Mutating a minibinder against a LysM domain-containing protein

The target is a LysM domain-containing protein from Pluralibacter gergoviae.

Target sequence: MMTDAIISPEKNAKAVITLWQESINSALNDTAWRFWDGEIQRTVDAYNKHLADTPGYQPLSGTLIKAVLWAETGARHGEWYTRPMRGGASDDDGLCAFLRGTEGGELIIPPAWKLLLLSGSVRTRPEYTLRADVGYLLKQMALFSHQSIVAAGGKIFDITVKPGDSIEKIARHQGATVEVMLRLNPGADLSRLHAGQVLKCRRASIKRCITGWRAMEAETIAQRYGSDDPLYATKLRYAFEVIEKGKAAA

Starting binder sequence: MTAEEKRARFRGNREVFRVQLRAAVPAATDEEIEEALDNMEESVGEEGVGFPEVLELAIRYLRRKVAQR

The predicted pose of the binder on its target:
């Protein structure tokens, strides 16, 4: 009996990736692999328009999303026509929470789709599944923090400090935030308030905001979004390069 | 009918839809109602989406928002 009957992980991985790469090389000449191209472009355009003004946003590439589809499923996979971007994904709870708006979905999902990407609709229309999964990728790549946001239509008004007041009490009672009051009163020492002192105030609340973006690089996508596959980043880079070459050869 | 023509038709009926949303979800705030109306205007421009469907989805959206707070 060979003691090497269990093939080394490195040799097995190389054989698996080689077979996969052969299938990807043939994909350029197979119209089934272009099935999603129109919806990919519509999806990418909508997110790019919606997120353009968020801090540090770089436009999402249609080629990158196509490469993700090829790495996750590909046209020979049984879920290609129903859920091409998350083949065999096990974390449907996270996606459902995102679609409800509780994990950044309210910020990421374009207004035109907020009503349309409810969980039930996503299950019945495969193009909605793609839109939802791209949004979930973007959620995984976004940086969120809580910020003081001025209330819409809120006006600046005066407040007179009472004995026993602190800036925290005033902000709480007036529906403001300490940060906004600091900005409105730059010459005041808000840690030492005096009774009768007049401060500028404005209604504000703490709200979740997008404050930045992780780079859309293969290793980061593999870590934060991709299927549990140690070869994922390698597959994604390879598919991306094949798709790019296909554009140049046209 | 183009997407922009559908949105314009929605804008011409915005007050009717506001009344319907207010009646269906009395607990919704004015801010939530206006947000839902803005989302409806954008959604009616999508392919294969009609005004009755968008109204039903907006009511569901508002009920969910009220329930979450």
């Amino acid at each position: 009996m060979m003691t090497d009957a269990i093939i080394s992980p490195e040799k097995n991985a190389k054989a698996v990736i080689t077979l996969w790469q052969e299938s990807i090389n043939s994909a350029l000449n197979d119209t089934a692999w272009r099935f999603w191209d129109g919806e990919i472009q519509r999806t990418v355009d909508a997110y790019n328009k919606h997120l353009a003004d968020t801090p540090g946003y770089q436009p999402l590439s249609g080629t990158l999303i196509k490469a993700v589809l090829w790495a996750e499923t590909g046209a020979r996979h049984g879920e290609w026509y129903t859920r091409p971007m998350r083949g065999g994904a096990s974390d449907d709870d996270g996606l459902c929470a995102f679609l409800r708006g509780t994990e950044g979905g309210e910020l990421i999902i374009p207004p035109a789709w907020k009503l349309l990407l409810l969980s039930g609709s996503v299950r019945t229309r495969p193009e909605y599944t793609l839109r939802a999964d791209v949004g979930y990728l973007l959620k995984q790549m976004a940086l969120f923090s809580h910020q003081s946001i001025v209330a819409a239509g809120g006006k600046i008004f005066d407040i007179t400090v009472k004995p026993g007041d602190s800036i925290e009490k005033i902000a709480r009672h007036q529906g403001a935030t300490v940060e906004v009051m600091l900005r409105l009163n730059p010459g005041a020492d808000l840690s030492r308030l005096h009774a009768g002192q007049v401060l500028k105030c404005r209604r504000a609340s703490i709200k979740r905001c997008i404050t930045g973006w992780r780079a859309m690089e293969a290793e980061t996508i593999a870590q934060r979004y991709g299927s549990d596959d140690p070869l994922y980043a390698t597959k994604l880079r390879y598919a991306f390069e094949v798709i790019e070459k296909g554009k140049a050869a046209a | 009918m183009t997407a922009e023509e559908k949105r314009a038709r929605f804008r011409g009926n915005r007050e009717v839809f506001r009344v319907q949303l207010r009646a269906a979800v009395p607990a919704a705030t004015d801010e939530e109602i206006e947000e839902a109306l803005d989302n409806m205007e954008e959604s009616v421009g999508e392919e294969g989406v009609g005004f009755p469907e968008v109204l039903e989805l907006a009511i569901r959206y508002l009920r969910r928002k009220v329930a979450q707070r």

All structures and binding outcomes described here are computed predictions, not laboratory measurements.

The first mutant carries Y61S, and its predicted affinity is far lower. Tyr61, on the binder's third helix, rests against target Leu115. With serine there, no reliable bound arrangement emerges, which suggests that a small polar side chain cannot replace the ring as cover for this leucine.

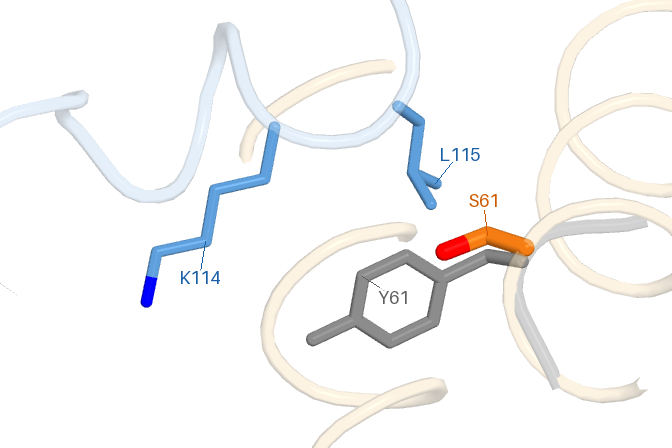
Y61S overlaid on the parent's pose near target Lys114 and Leu115, with the old side chain gray, the new one orange and target residues blue. Throughout, dashed lines are the polar contacts of just the one model drawn; the discussion ignores those that don't recur across predictions.

With L57M, the binder is predicted to bind worse. Leu57, on the same helix, also lies against target Leu115. Methionine is still hydrophobic, but the complex becomes uncertain, so the branched shape of leucine may matter.

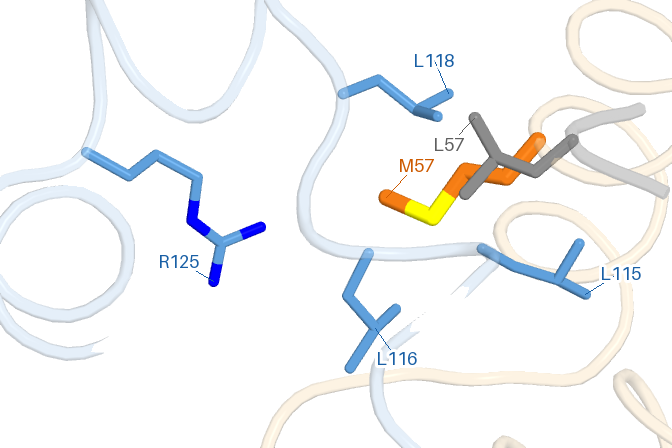
L57M with target Leu115, Leu116, Leu118 and Arg125.

N39L, on the binder's second helix, is computed to be favorable. Asn39 sits against target Lys114 and Leu115, and leucine keeps both while also reaching Pro111, although binder Ala58 loses its packing on Leu115. The proline ring, leucine and lysine's hydrocarbon stem probably suit a nonpolar partner better than an amide. This mutant becomes the parent sequence.

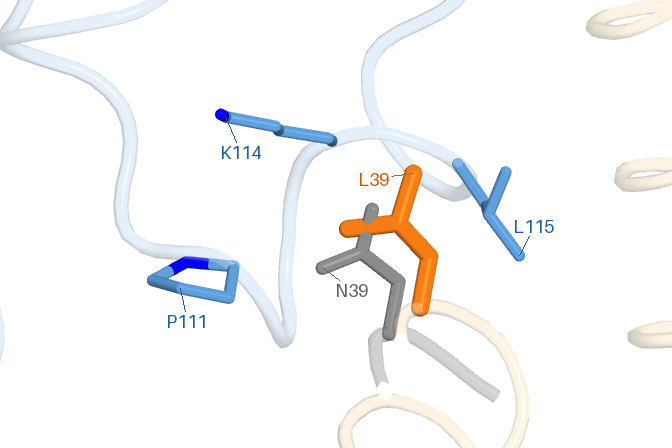
N39L with target Pro111, Lys114 and Leu115.

For G48W, the predicted effect is strongly negative. Gly48, in a binder loop, only grazes target Arg125. Tryptophan packs against target Leu116 and Tyr128 and hydrogen bonds to the tyrosine, but binder Glu46 loses contact with target Ala112, and binder Glu53 loses its salt bridge to Arg125. The bulky ring seems to disturb more than it adds.

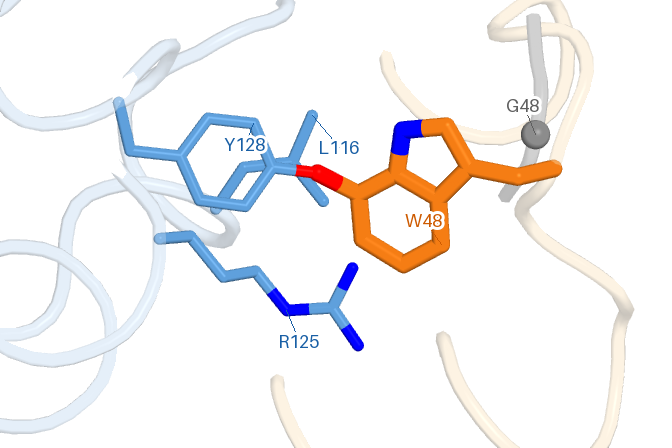
G48W with target Leu116, Arg125 and Tyr128.

V54I leaves predicted affinity about the same. Val54, on the binder's third helix, brushes target Leu115, and isoleucine brushes Leu116 as well. Neither packs firmly, and the parent sequence keeps valine.

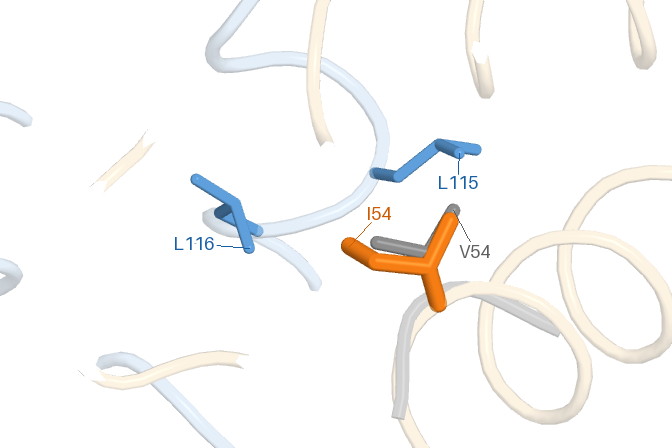
V54I with target Leu115 and Leu116.

Q68E is computed to be highly unfavorable. Gln68, near the binder's C-terminus, has only glancing contact with target Arg100. A negative charge might seem a good match for arginine, yet the mutant has no dependable docked structure. The contacts do not explain why.

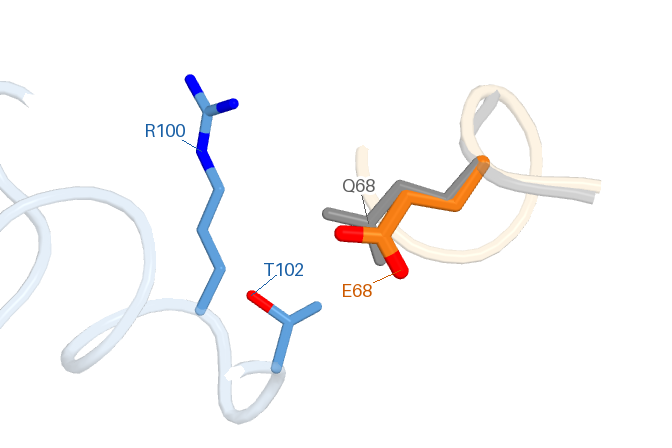
Q68E overlaid on the parent's pose near target Arg100 and Thr102.

The L39F mutant is predicted to bind much worse. Binder Leu39 fits against target Pro111, Lys114 and Leu115, whereas phenylalanine leaves the binder's placement unresolved. A rigid aromatic ring is probably too large for this spot.

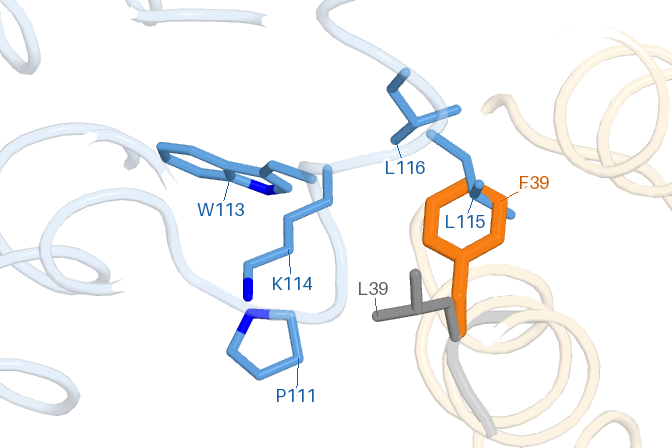
L39F overlaid on the parent's pose near target Pro111, Trp113, Lys114, Leu115 and Leu116.

With R64K, predicted affinity is lower. Arg64, on the binder's third helix, lies close to the like charge of target Arg100. Lysine instead hydrogen bonds to the backbone of target Leu118, but remains positively charged. The contacts give no clear reason for the decline.

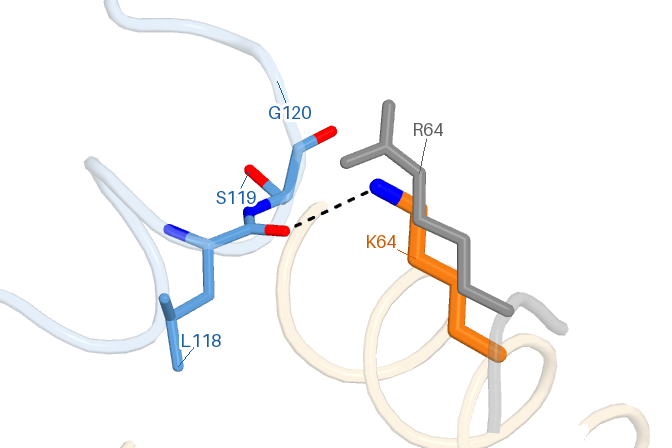
R64K with target Leu118, Ser119 and Gly120.

For E56Q, the predicted effect is neutral. Neither glutamate nor glutamine at this position on the binder's third helix keeps a lasting contact with the target, so removing the charge appears to matter little. The mutation is not kept.

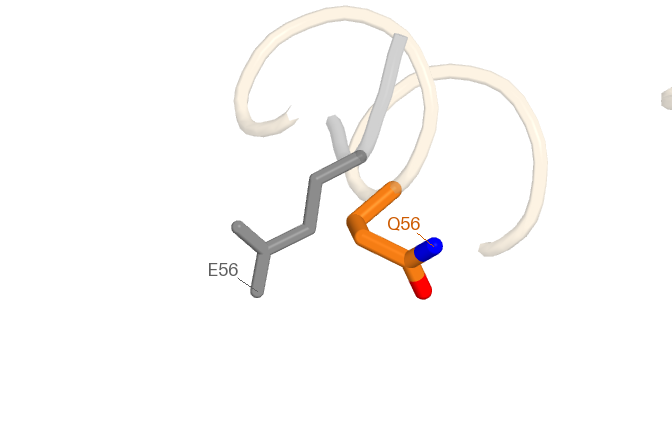
E56Q, with no target residue near enough to be drawn.

L39V is computed to be very unfavorable. The shorter valine still meets target Lys114 and Leu115 but no longer reaches Pro111. Binder Tyr61 gains packing on Lys114, while binder Glu46 loses its hydrogen bond to target Trp113, and binder Val49 and Leu57 come away from target Leu116. Shortening this side chain appears to unsettle the wider interface.

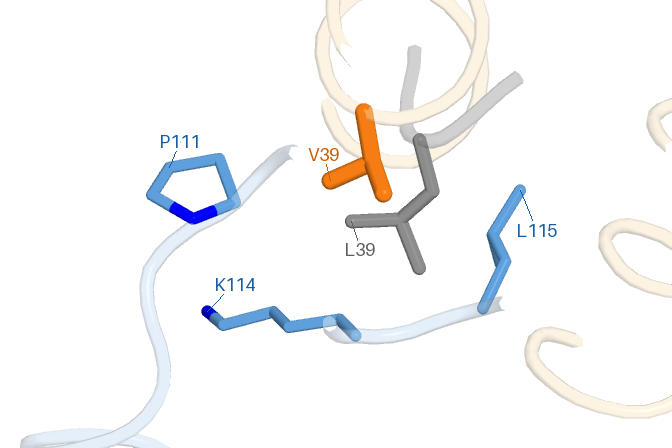
L39V with target Pro111, Lys114 and Leu115.

A58Y makes predicted affinity much lower. Ala58, on the binder's third helix, only skims target Leu115 in the parent sequence. Tyrosine yields no trustworthy complex, suggesting that a light contact need not mean there is room for a ring.

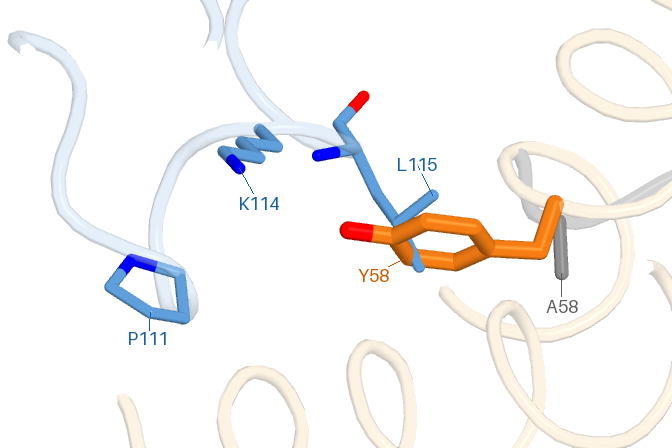
A58Y overlaid on the parent's pose near target Pro111, Lys114 and Leu115.

The predicted effect of L39M is negative. Methionine, like valine, keeps target Lys114 and Leu115 but misses Pro111. The binder's Gly48, Leu57 and Ala58 gain contacts with target Arg125, Ser119 and Leu115, respectively. However, binder Glu42 leaves target Ala112, and binder Glu46 loses both its packing on target Leu116 and its salt bridge to Arg131. Hydrophobicity alone does not seem enough at position 39.

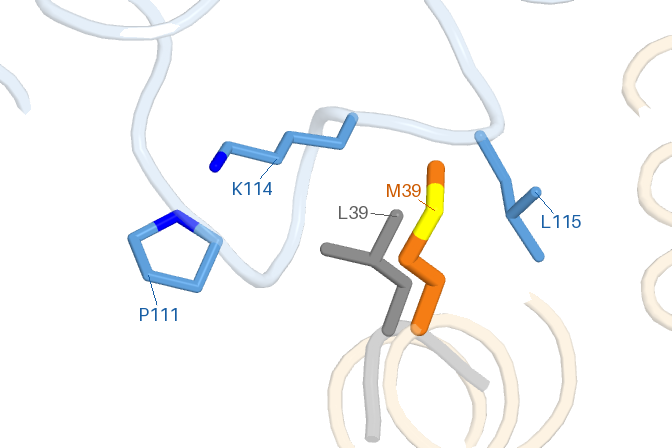
L39M with target Pro111, Lys114 and Leu115.

With L39Y, the binder is predicted to bind far worse. Leucine's fit against target Pro111, Lys114 and Leu115 gives way to an uncertain complex. This matches phenylalanine and supports the inference that aromatic rings crowd the site.

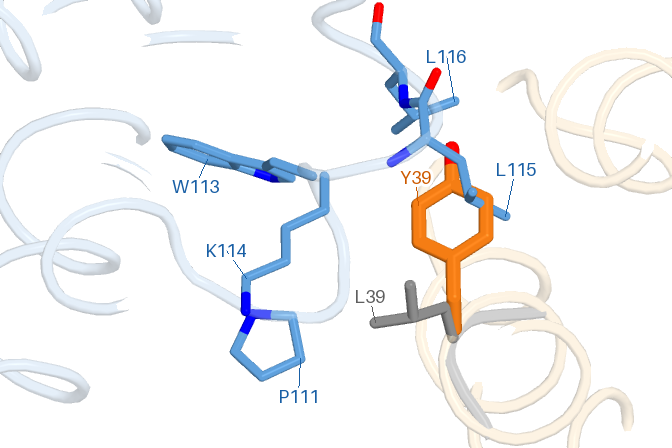
L39Y overlaid on the parent's pose near target Pro111, Trp113, Lys114, Leu115 and Leu116.

For E35Y, predicted affinity is higher. Glu35, a helical turn before binder Leu39, makes no consistent target contact. Tyrosine forms a hydrogen bond with target Lys114, perhaps because its rigid ring holds the hydroxyl within reach. E35Y joins N39L in the parent sequence.

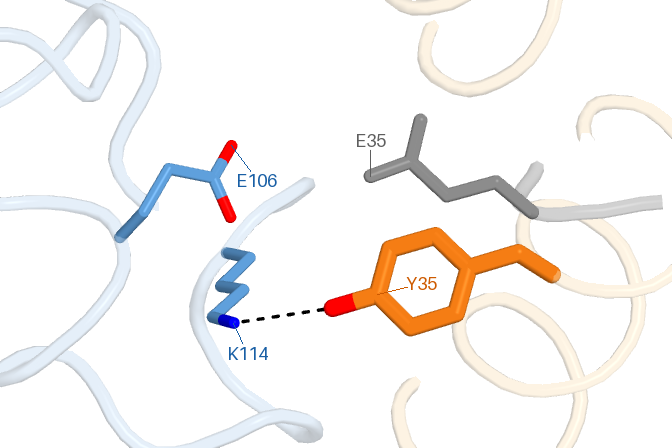
E35Y with target Glu106 and Lys114.

R64T is computed to be roughly neutral. Binder Arg64 packs against target Arg100 in this parent sequence, while the shorter threonine hardly reaches it. Binder Lys65 gains a salt bridge to target Glu106, which may offset the lost packing. Arginine stays in place.

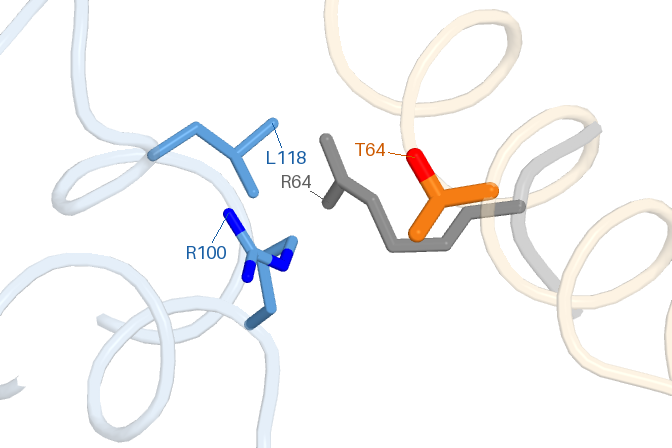
R64T with target Arg100 and Leu118.

The R64M mutant is predicted to bind better. Methionine keeps the packing on target Arg100 and adds Leu118, and the salt bridge from binder Lys65 to target Glu106 appears again. Threonine gains that bridge with no net benefit, so the advantage likely comes from a long, uncharged side chain that packs without repelling Arg100. R64M is carried into the parent sequence.

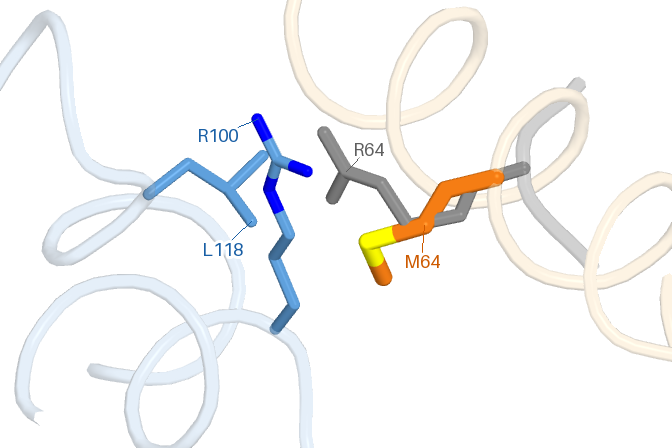
R64M with target Arg100 and Leu118.

For A58I, the predicted effect is sharply negative. Binder Ala58 sits just within reach of target Leu115, and isoleucine, like tyrosine, leaves no convincing bound structure. Both are larger than alanine, pointing to a lack of space, either at the interface or within the binder.

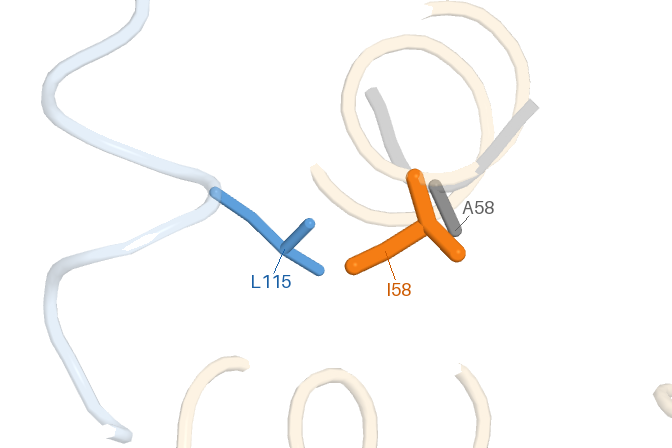
A58I overlaid on the parent's pose near target Leu115.

E46R is computed to be severely unfavorable. Glu46, in the binder's loop, lies against target Ala112, Trp113 and Leu116, hydrogen bonds to Trp113 and forms a salt bridge with Arg131. With arginine, the binder cannot be placed reliably. Reversing the charge would remove a hydrogen bond acceptor and set like charges together.

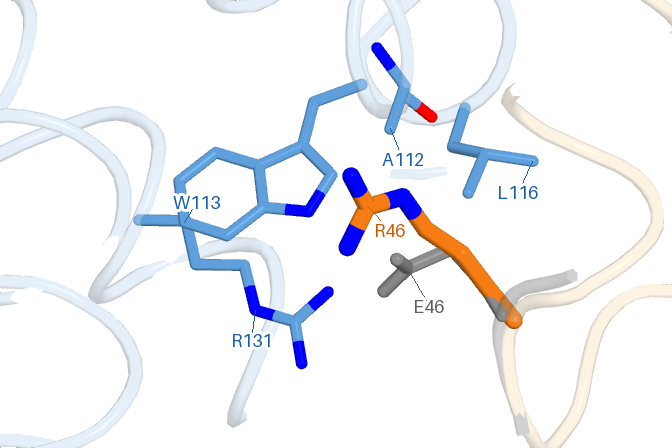
E46R overlaid on the parent's pose near target Ala112, Trp113, Leu116 and Arg131.

The best design overall combines E35Y, N39L and R64M. It is predicted to bind far better than the starting binder, and its interface is modelled with confidence.

Final binder sequence: MTAEEKRARFRGNREVFRVQLRAAVPAATDEEIEYALDLMEESVGEEGVGFPEVLELAIRYLRMKVAQR

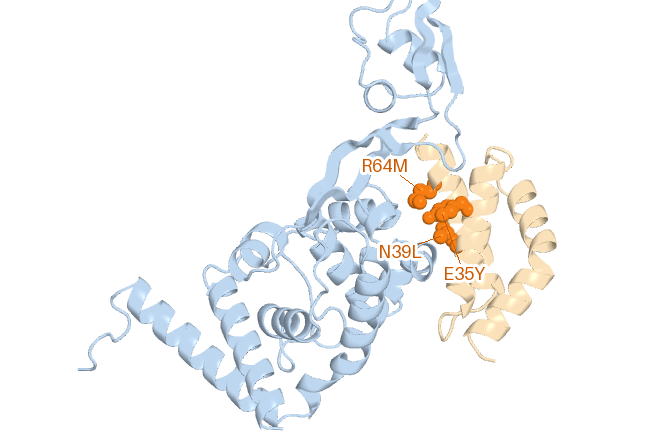
The whole final complex, with the target pale blue, the binder pale orange and side chains that differ from the start as orange spheres.

The predictions favor a binder that closely covers the target's largely nonpolar stretch from Pro111 to Leu118. Leucine is the best side chain tried at binder position 39, where it meets target Pro111, Lys114 and Leu115. Binder Leu57 and Tyr61 also cover Leu115 and are best retained, while Val49 rests on target Leu116. At binder position 64, long, uncharged methionine is preferred against target Arg100 and Leu118.

Around this patch, the modelled interface relies on matched polar partners. Binder Glu46 supplies a negative charge for target Arg131 and an acceptor for Trp113. Binder Tyr35 hydrogen bonds to target Lys114 and, in the final complex, Glu106. Binder Glu53 and Lys65 pair with target Arg125 and Glu106, respectively, though neither binder position is itself mutated.

The predictions disfavor added bulk at binder positions 48 and 58, aromatic rings, valine or methionine at 39, a positive charge at 46, lysine at 64 and glutamate at 68. Conservative mutations at 54 and 56 make little difference. New contacts appear to help most when they leave the surrounding packing and charge pairs largely intact.